The site on this target poses a mixed chemical problem. A strand offers backbone groups that want hydrogen-bonding partners, and beside it lies a helix face with greasy side chains, ringed by polar and charged residues. A binder has to satisfy the strand, cover the greasy patch and avoid stranding polar groups without partners. The target is a Phage family protein, possibly one domain of it, and the binder is a nanobody. Every structure described here, and every gain, loss or absence of change, is a computational estimate, not a laboratory measurement.

Target sequence: MIKEVTEQELAEKSVAPRVTKAQIDSLMERVTYTVEQRPGGTTSTFVHAFLDGKFFLATGFSACVNAENFDAEIGERMARGNAEKSAENKLWELEGYRLFATNY

Starting nanobody sequence: DVQLVESGGGLVQAGGSLRVSCAASGRDISGYTMGWFRQAPGKEREFVAAIRGIGGSTYYADSVKGRFTISRDSAKNTVYLQMNSLKPEDTAVYYCAANGYITNDVDVDEDYYQYWGQGTQVTVSS

Structure prediction before any mutation:
Amino acid sequence: MIKEVTEQELAEKSVAPRVTKAQIDSLMERVTYTVEQRPGGTTSTFVHAFLDGKFFLATGFSACVNAENFDAEIGERMARGNAEKSAENKLWELEGYRLFATNY
Amino acid sequence: DVQLVESGGGLVQAGGSLRVSCAASGRDISGYTMGWFRQAPGKEREFVAAIRGIGGSTYYADSVKGRFTISRDSAKNTVYLQMNSLKPEDTAVYYCAANGYITNDVDVDEDYYQYWGQGTQVTVSS
Repeated sequence: MIKEVTEQELAEKSVAPRVTKAQIDSLMERVTYTVEQRPGGTTSTFVHAFLDGKFFLATGFSACVNAENFDAEIGERMARGNAEKSAENKLWELEGYRLFATNY
Repeated sequence: DVQLVESGGGLVQAGGSLRVSCAASGRDISGYTMGWFRQAPGKEREFVAAIRGIGGSTYYADSVKGRFTISRDSAKNTVYLQMNSLKPEDTAVYYCAANGYITNDVDVDEDYYQYWGQGTQVTVSS
């Protein structure tokens, strides 16, 4: 795997305002999740991520291939993991735009 | 419930090719996301390749793109990893893994795979 540049290395090399991992991590602490499990009796689980309980960020999804193997905890964990990653990516994009709009 | 058995490992010279196989039993895995991971001595296990059950999309670690091909034979309940242009750094125990859940993205994190094989050794000599 390609080794990524660390946030510490970026901070040390940056001379202009930028979105930092610490800033995104702080925002992620304000993300809350709601769970929609087994709509219509399916094996699907949807997890919706919101900033401050109001601003929609992303939805993660899982579905168990074999219904007899469905486990609610596993289904939620899978969907939650996807929602969390998607929400983080969304926040990077939104904060990047906010910085651009504020400074240019 | 699902049992995975890897085979086809061995010793091969650098630049050579090898195909490893993963036979599944106990359950039809045609809808599962199947993955290959590998672990070299003294290193953490790392993602190599995955193939989705639905749509058949394939995914590869950057270190193997263009050299390795994952494929599925649903009739044989078997997944393959064709490894071409092998390098000494490809030396590892190769593990087959299965994820019984469909999700937005293919997960490269081993924690998302519920079933694992015992591994097959691939050794690439210089």

Residues are numbered sequentially along each chain as shown. In the starting model, CDR3 does most of the work. Binder G100 and I102 pair backbone to backbone with target V65 and A63, and I102 also rests on F61 and V65. Binder Y101 covers A63, C64, I74, G75 and M78, while its side chain hydrogen-bonds to the backbone of D71. T103 lies against S62. The N104 side chain bonds to the backbone of T59 and F61, and the backbones of N104 and D105 both reach N82. Y112 sits on M78. From CDR1, R27 forms a salt bridge with E68, and Y32 covers V65 and bonds to N66. This nanobody is the first incumbent.

The first design makes one CDR1 swap, Y32I. Predicted affinity decreases sharply, and the incumbent stays. Y32 lies over target V65 and hydrogen-bonds to N66; with isoleucine, the model no longer settles on a trustworthy arrangement, so no new contacts can be read. A likely reason is that isoleucine is greasy enough for V65 but has neither an aromatic ring nor a polar group to offer N66.

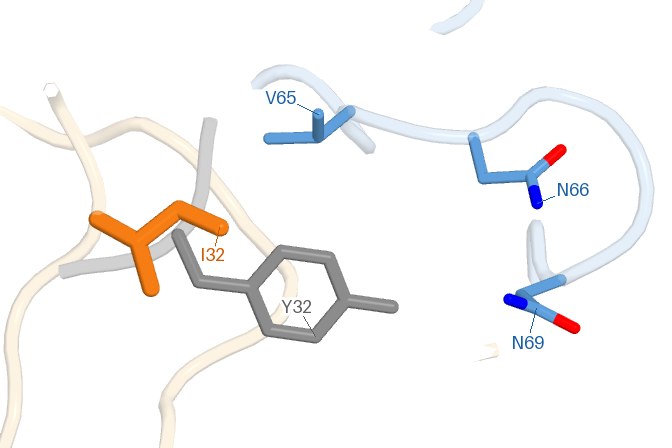
Close-up of Y32I, with the old side chain in gray, the new one in orange and target residues V65, N66 and N69 in blue. Dashes in these pictures mark polar contacts in a single prediction; the text counts only contacts that most of the models share.

The next design pairs two CDR3 swaps, Y101V and Y112F. The combination is strongly disfavored by the calculation, and the incumbent is retained. Y101 spans A63, C64, I74, G75 and M78 and bonds to the backbone of D71, while Y112 touches M78. Neither replacement has a reliable modelled position. Valine is much smaller than tyrosine and lacks its hydroxyl, which may explain the loss, but the pair does not show how much each swap contributes.

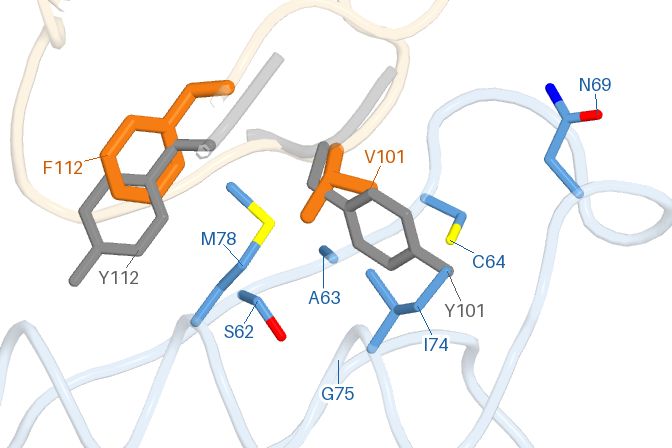
Close-up of Y101V and Y112F beside target residues S62, A63, C64, N69, I74, G75 and M78.

Now G31R in CDR1 is combined with I102M in CDR3. The pair is predicted to be neutral, so the incumbent does not change. R31 lies against V65, which G31 hardly reaches. M102 keeps the backbone pairing with A63 but gives up the side-chain contacts of I102 with F61 and V65. One contact gained and others lost may roughly cancel, though the two effects cannot be separated here.

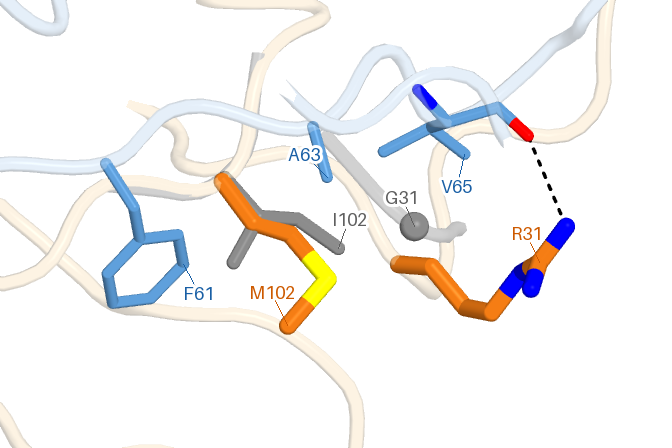
Close-up of I102M and G31R, with target residues F61, A63 and V65.

Another CDR1 position comes next, with D28F. This swap is predicted to be beneficial, by a clear margin, and the resulting design becomes the incumbent. D28 only grazes target N66, whereas F28 lies against it. The Y32 hydrogen bond to N66 disappears in the new model, so the gain does not come free. The larger, uncharged phenylalanine surface probably more than repays that loss.

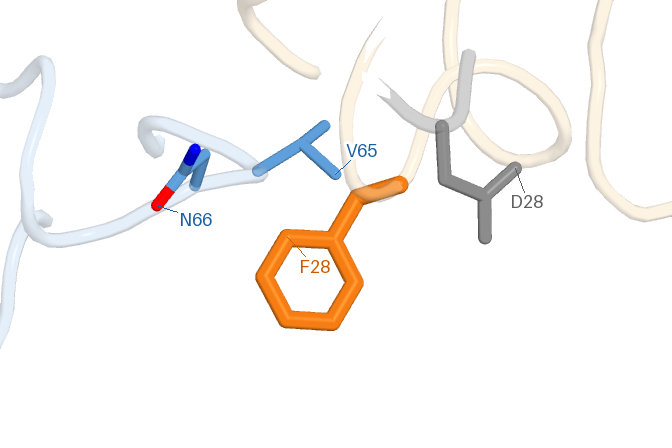
Close-up of D28F, with target residues V65 and N66.

Y112W enlarges an aromatic side chain in CDR3. It is expected to reduce affinity, and the incumbent remains in place. In the incumbent, Y112 covers M78 and its side chain bonds to the backbone of N82. W112 still covers M78 and adds G81, but the bond to N82 is gone. In CDR1, F28 loses its contact with N66 while Y32 regains its hydrogen bond there. The extra aromatic bulk apparently does not make up for the lost contacts.

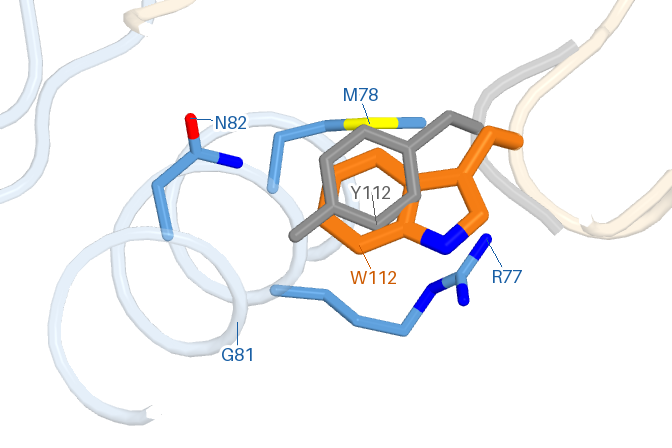
Close-up of Y112W, with target residues R77, M78, G81 and N82.

Two swaps follow together, Y59L in CDR2 and G100I in CDR3. The calculation disfavors them, and the incumbent holds. Residue 59 has no steady target contact before or after. I100 keeps the backbone pairing with V65 and adds packing against C64 and N69, and the N104 backbone bonds to N82. The contact list therefore looks richer although the prediction is poorer. Bulk at position 100 may carry a cost that the contacts do not reveal, but Y59L cannot be excluded as a contributor.

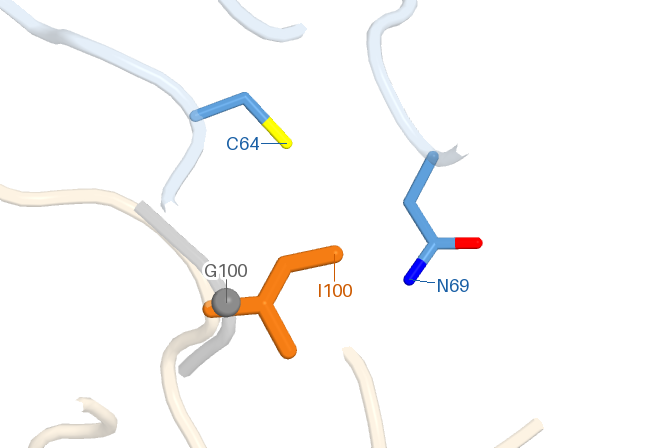
Close-up of G100I, with target residues C64 and N69.

D105E lengthens an acidic CDR3 side chain by one carbon. Predicted affinity is essentially unchanged, and the incumbent is kept. D105 just brushes N82 in the incumbent, while E105 makes a hydrogen bond to N82 through its backbone. The charge is the same in both, which fits a small effect, and the added bond brings no visible gain.

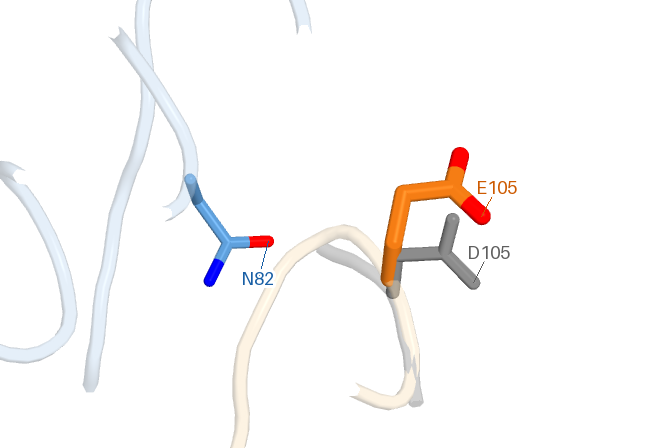
Close-up of D105E beside target residue N82.

Position 101 is revisited with Y101N. A large drop in predicted affinity results, leaving the incumbent as it was. Tyrosine's broad contact with A63, C64, I74, G75 and M78, and its bond to the D71 backbone, have no dependable counterpart in the new model. Asparagine is polar but small and not aromatic, so it is probably a poor cover for this greasy surface.

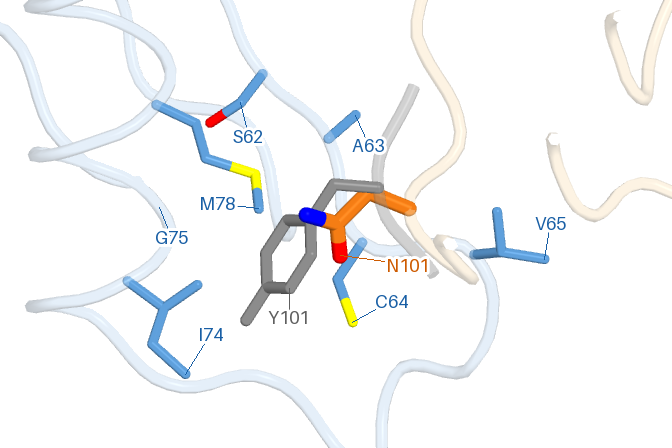
Close-up of Y101N, with the variant laid onto the earlier design's pose near target residues S62, A63, C64, V65, I74, G75 and M78.

N104K puts a positive charge into CDR3. The swap is predicted to be neutral, and the incumbent stands. The N104 side chain hydrogen-bonds to the backbone of T59 and F61 and touches G60, F61 and N82; K104 keeps only the contact with F61. The contacts alone would suggest a loss, and they do not explain why none is predicted.

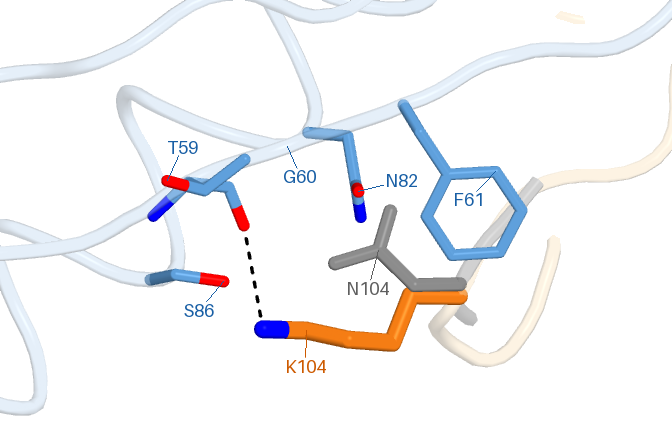
Close-up of N104K, with target residues T59, G60, F61, N82 and S86.

R27G in CDR1 is joined by G100L in CDR3. Together they are expected to reduce affinity greatly, and the incumbent stays. G27 cannot form the salt bridge that R27 makes with E68, and F28 also loses its contact with N66. L100 retains the backbone pairing with V65 and gains a contact with N69. Losing a charge pair is a plausible cost, but the larger side chain at position 100 could matter as much.

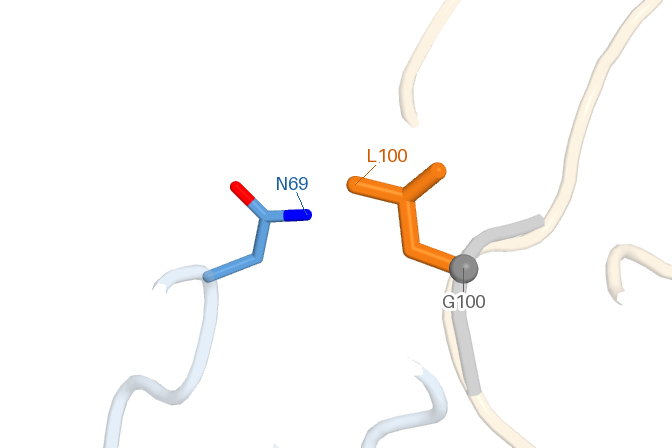
Close-up of G100L beside target residue N69.

G100T now tests position 100 alone. It is strongly disfavored by the calculation, so the incumbent is unchanged. The backbone hydrogen bond with V65 survives, and the threonine side chain adds no steady contact. Nothing in the contacts accounts for the size of the drop; the likeliest inference is that this spot tolerates a side chain poorly.

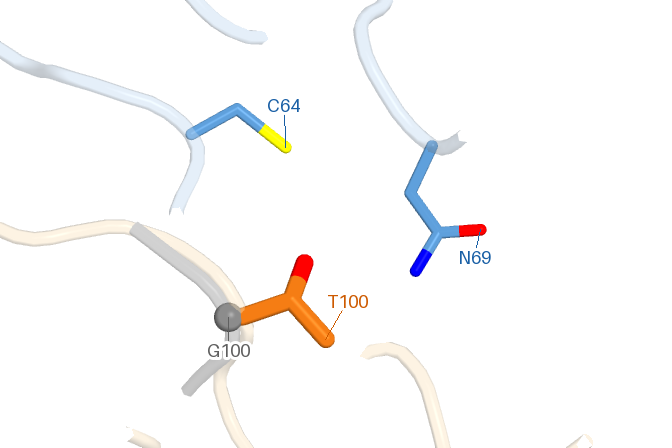
Close-up of G100T, with target residues C64 and N69.

Two CDR3 residues become glycine in the next design, D109G and Y112G. The pair is predicted to be beneficial, plainly so, and this design takes over as the incumbent. D109 only grazes K85, and G109 has no steady contact. G112 hardly reaches M78 and gives up the tyrosine's bond to the N82 backbone, while the D111 backbone gains a hydrogen bond to R77. Glycine's flexibility may let the loop settle better, but that is an inference, and the two swaps are not separated.

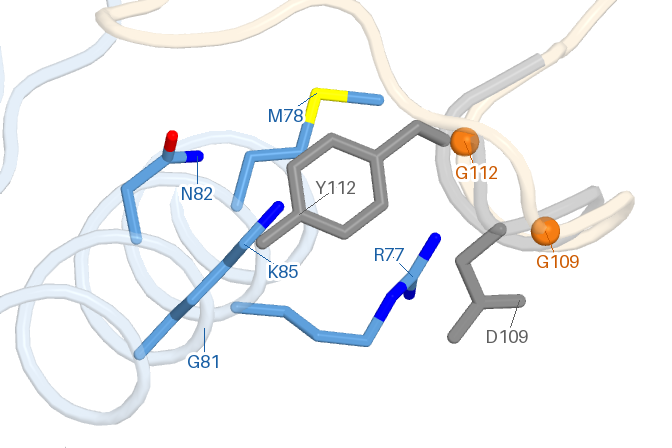
Close-up of Y112G and D109G, with target residues R77, M78, G81, N82 and K85.

Y101H is made together with D111Y. Predicted affinity falls heavily, and the incumbent remains. The model gives no dependable position for either new residue, so neither the contacts of Y101 nor the D111 backbone bond to R77 can be shown to persist. Histidine is aromatic but smaller and more polar than tyrosine, which may suit the greasy patch less well. D111Y may also contribute.

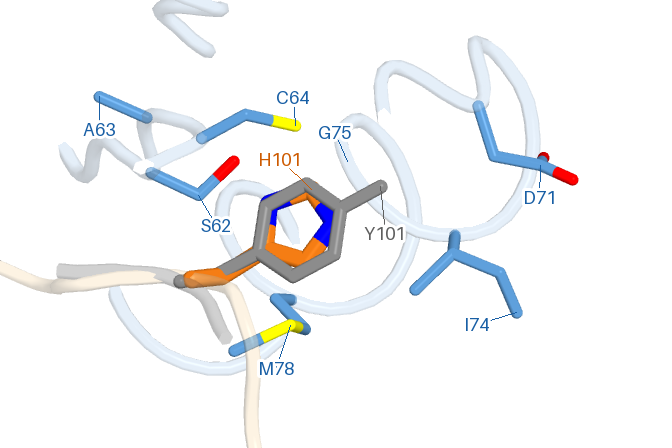
Close-up of Y101H, with target residues S62, A63, C64, D71, I74, G75 and M78.

Q114L trades a polar CDR3 side chain for a greasy one. It is predicted to be deleterious, and the incumbent is retained. Q114 is only marginally in touch with I74 and M78. L114 covers M78 properly, yet the D111 backbone bond to R77 vanishes. The greasy contact perhaps fails to repay that lost polar one.

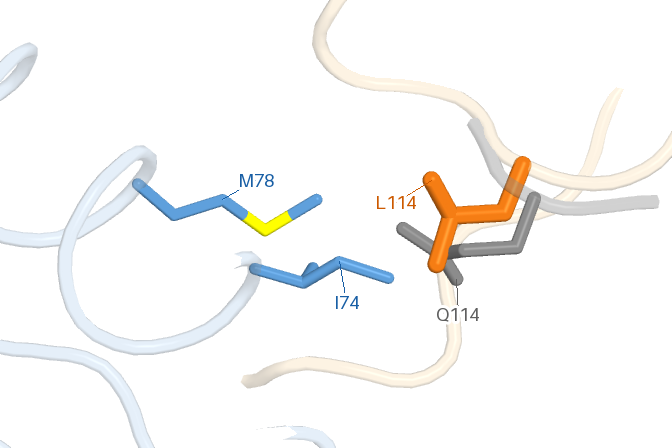
Close-up of Q114L, with target residues I74 and M78.

G100S places one of the smallest side chains at position 100. Even so, a large decrease in affinity is predicted, and the incumbent holds. The backbone bond with V65 is again intact and no other contact changes, so the listed contacts leave the result unexplained. As with threonine, the presence of any side chain may be the difficulty.

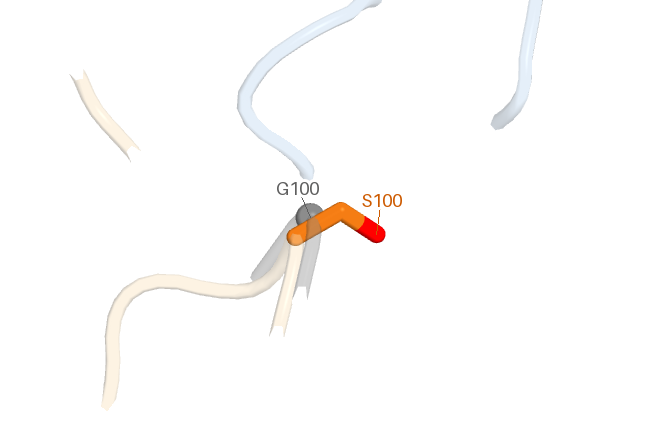
Close-up of G100S, where no target residue is close enough to be drawn.

Y101H returns, this time with D105I. The combination is strongly disfavored by the calculation, and the incumbent is kept. Neither replacement can be placed with confidence. At stake are the wide contact of Y101, its bond to the D71 backbone, and the D105 backbone bond to N82. Histidine's smaller, more polar ring is again a plausible cause, though D105I also removes a charge.

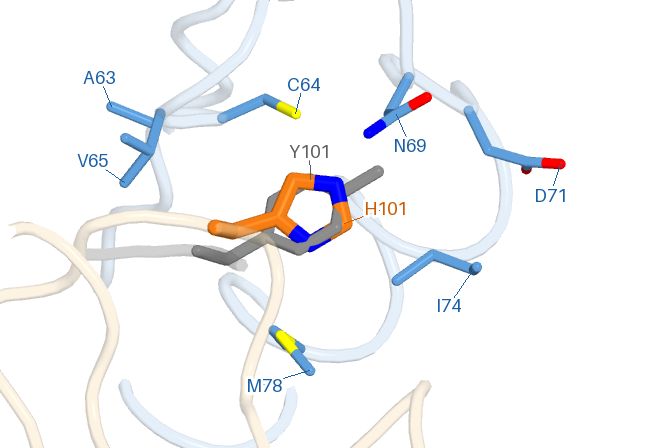
Close-up of Y101H, with the variant laid onto the earlier design's pose near target residues A63, C64, V65, N69, D71, I74 and M78.

Y101F removes only the tyrosine's hydroxyl. Predicted affinity still decreases by a large margin, leaving the incumbent in place. F101 continues to cover C64, I74, G75 and M78, but its contact with A63 and the hydrogen bond to the D71 backbone are lost. Since the aromatic ring remains, the hydroxyl is probably important here.

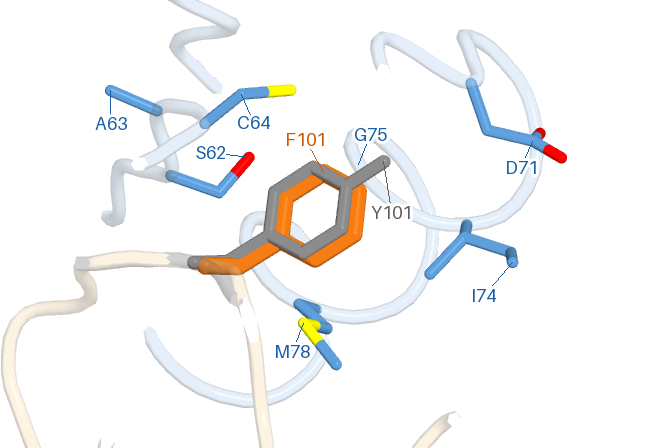
Close-up of Y101F, with target residues S62, A63, C64, D71, I74, G75 and M78.

G100L appears again, now with Y113R. The pair is expected to reduce affinity severely, and the incumbent stays. Y113 has no steady target contact, and neither new side chain has a reliable position. Leucine's bulk at position 100 is a reasonable suspect, although the added positive charge at 113 is not ruled out.

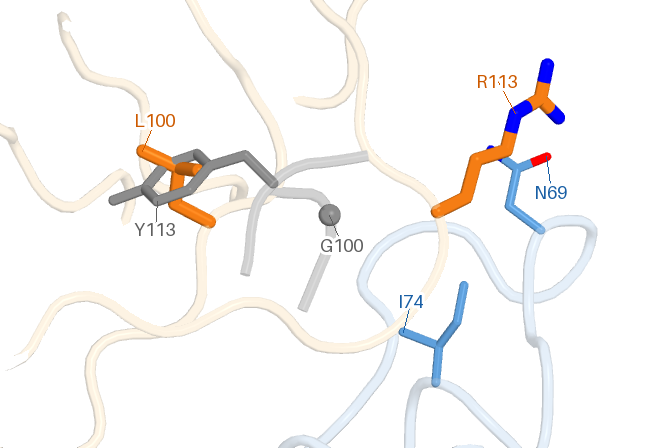
Close-up of Y113R and G100L, with the variant laid onto the earlier design's pose near target residues N69 and I74.

F28D restores the original CDR1 aspartate in the current background. It is predicted to be deleterious, and the incumbent is unchanged. D28 loses the contact that F28 makes with N66, while R27 now lies against E68. Aspartate offers far less surface than phenylalanine, which probably explains the loss.

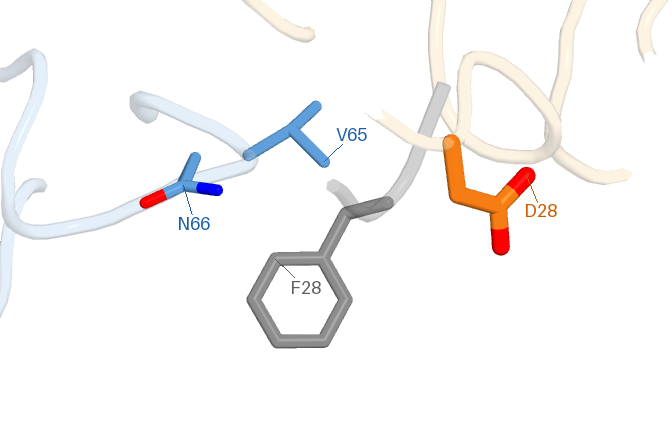
Close-up of F28D, with target residues V65 and N66.

The best design overall is therefore the incumbent carrying D28F, D109G and Y112G. It is predicted to be far better than the starting nanobody, and its modelled interface is held with moderate confidence.

Sequence of the best design: DVQLVESGGGLVQAGGSLRVSCAASGRFISGYTMGWFRQAPGKEREFVAAIRGIGGSTYYADSVKGRFTISRDSAKNTVYLQMNSLKPEDTAVYYCAANGYITNDVDVGEDGYQYWGQGTQVTVSS

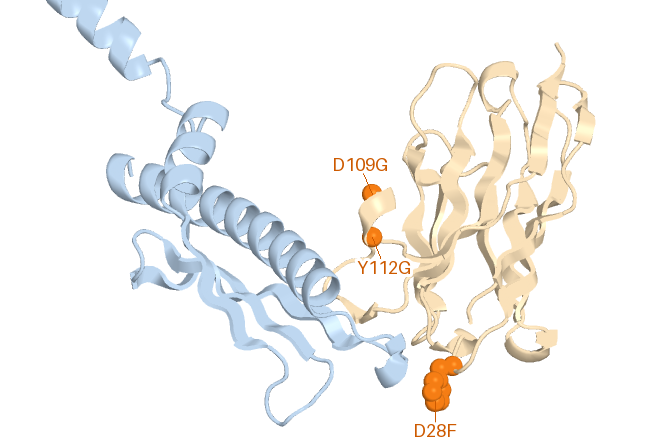
The whole complex, with the target in pale blue, the binder in pale orange and the side chains that differ from the start shown as orange spheres.

What the predictions favor is a binder anchored by CDR3 and supported by CDR1. Position 101 carries the greasy patch formed by A63, C64, I74, G75 and M78, and it calls for tyrosine: a large aromatic ring with a hydroxyl that can reach the D71 backbone. Phenylalanine alone and asparagine alone are both heavily penalized, and valine and histidine fare badly in combinations. Position 100 should stay glycine. Serine and threonine alone are strongly disfavored even with the V65 backbone bond intact, and designs with isoleucine or leucine there also lose, though each carries a second swap.

In CDR1, position 32 favors tyrosine over isoleucine, and position 28 favors phenylalanine over aspartate, a preference seen in both directions. R27 is worth keeping for its salt bridge with E68, but its removal is tested only alongside G100L. Positions 104 and 105 are more forgiving, since lysine and glutamate respectively are neutral there; position 102 may be too, though methionine is tried only together with G31R.

Towards the end of CDR3, more greasy surface is not automatically better. Tryptophan at 112 and leucine at 114 both touch M78 and both lose, whereas glycines at 109 and 112 help as a pair, with their separate shares unknown. The broader caution is that added contacts do not guarantee a better prediction: what should be avoided is bulk at position 100, loss of the hydroxyl at 101, and greasy additions that cost polar contacts nearby.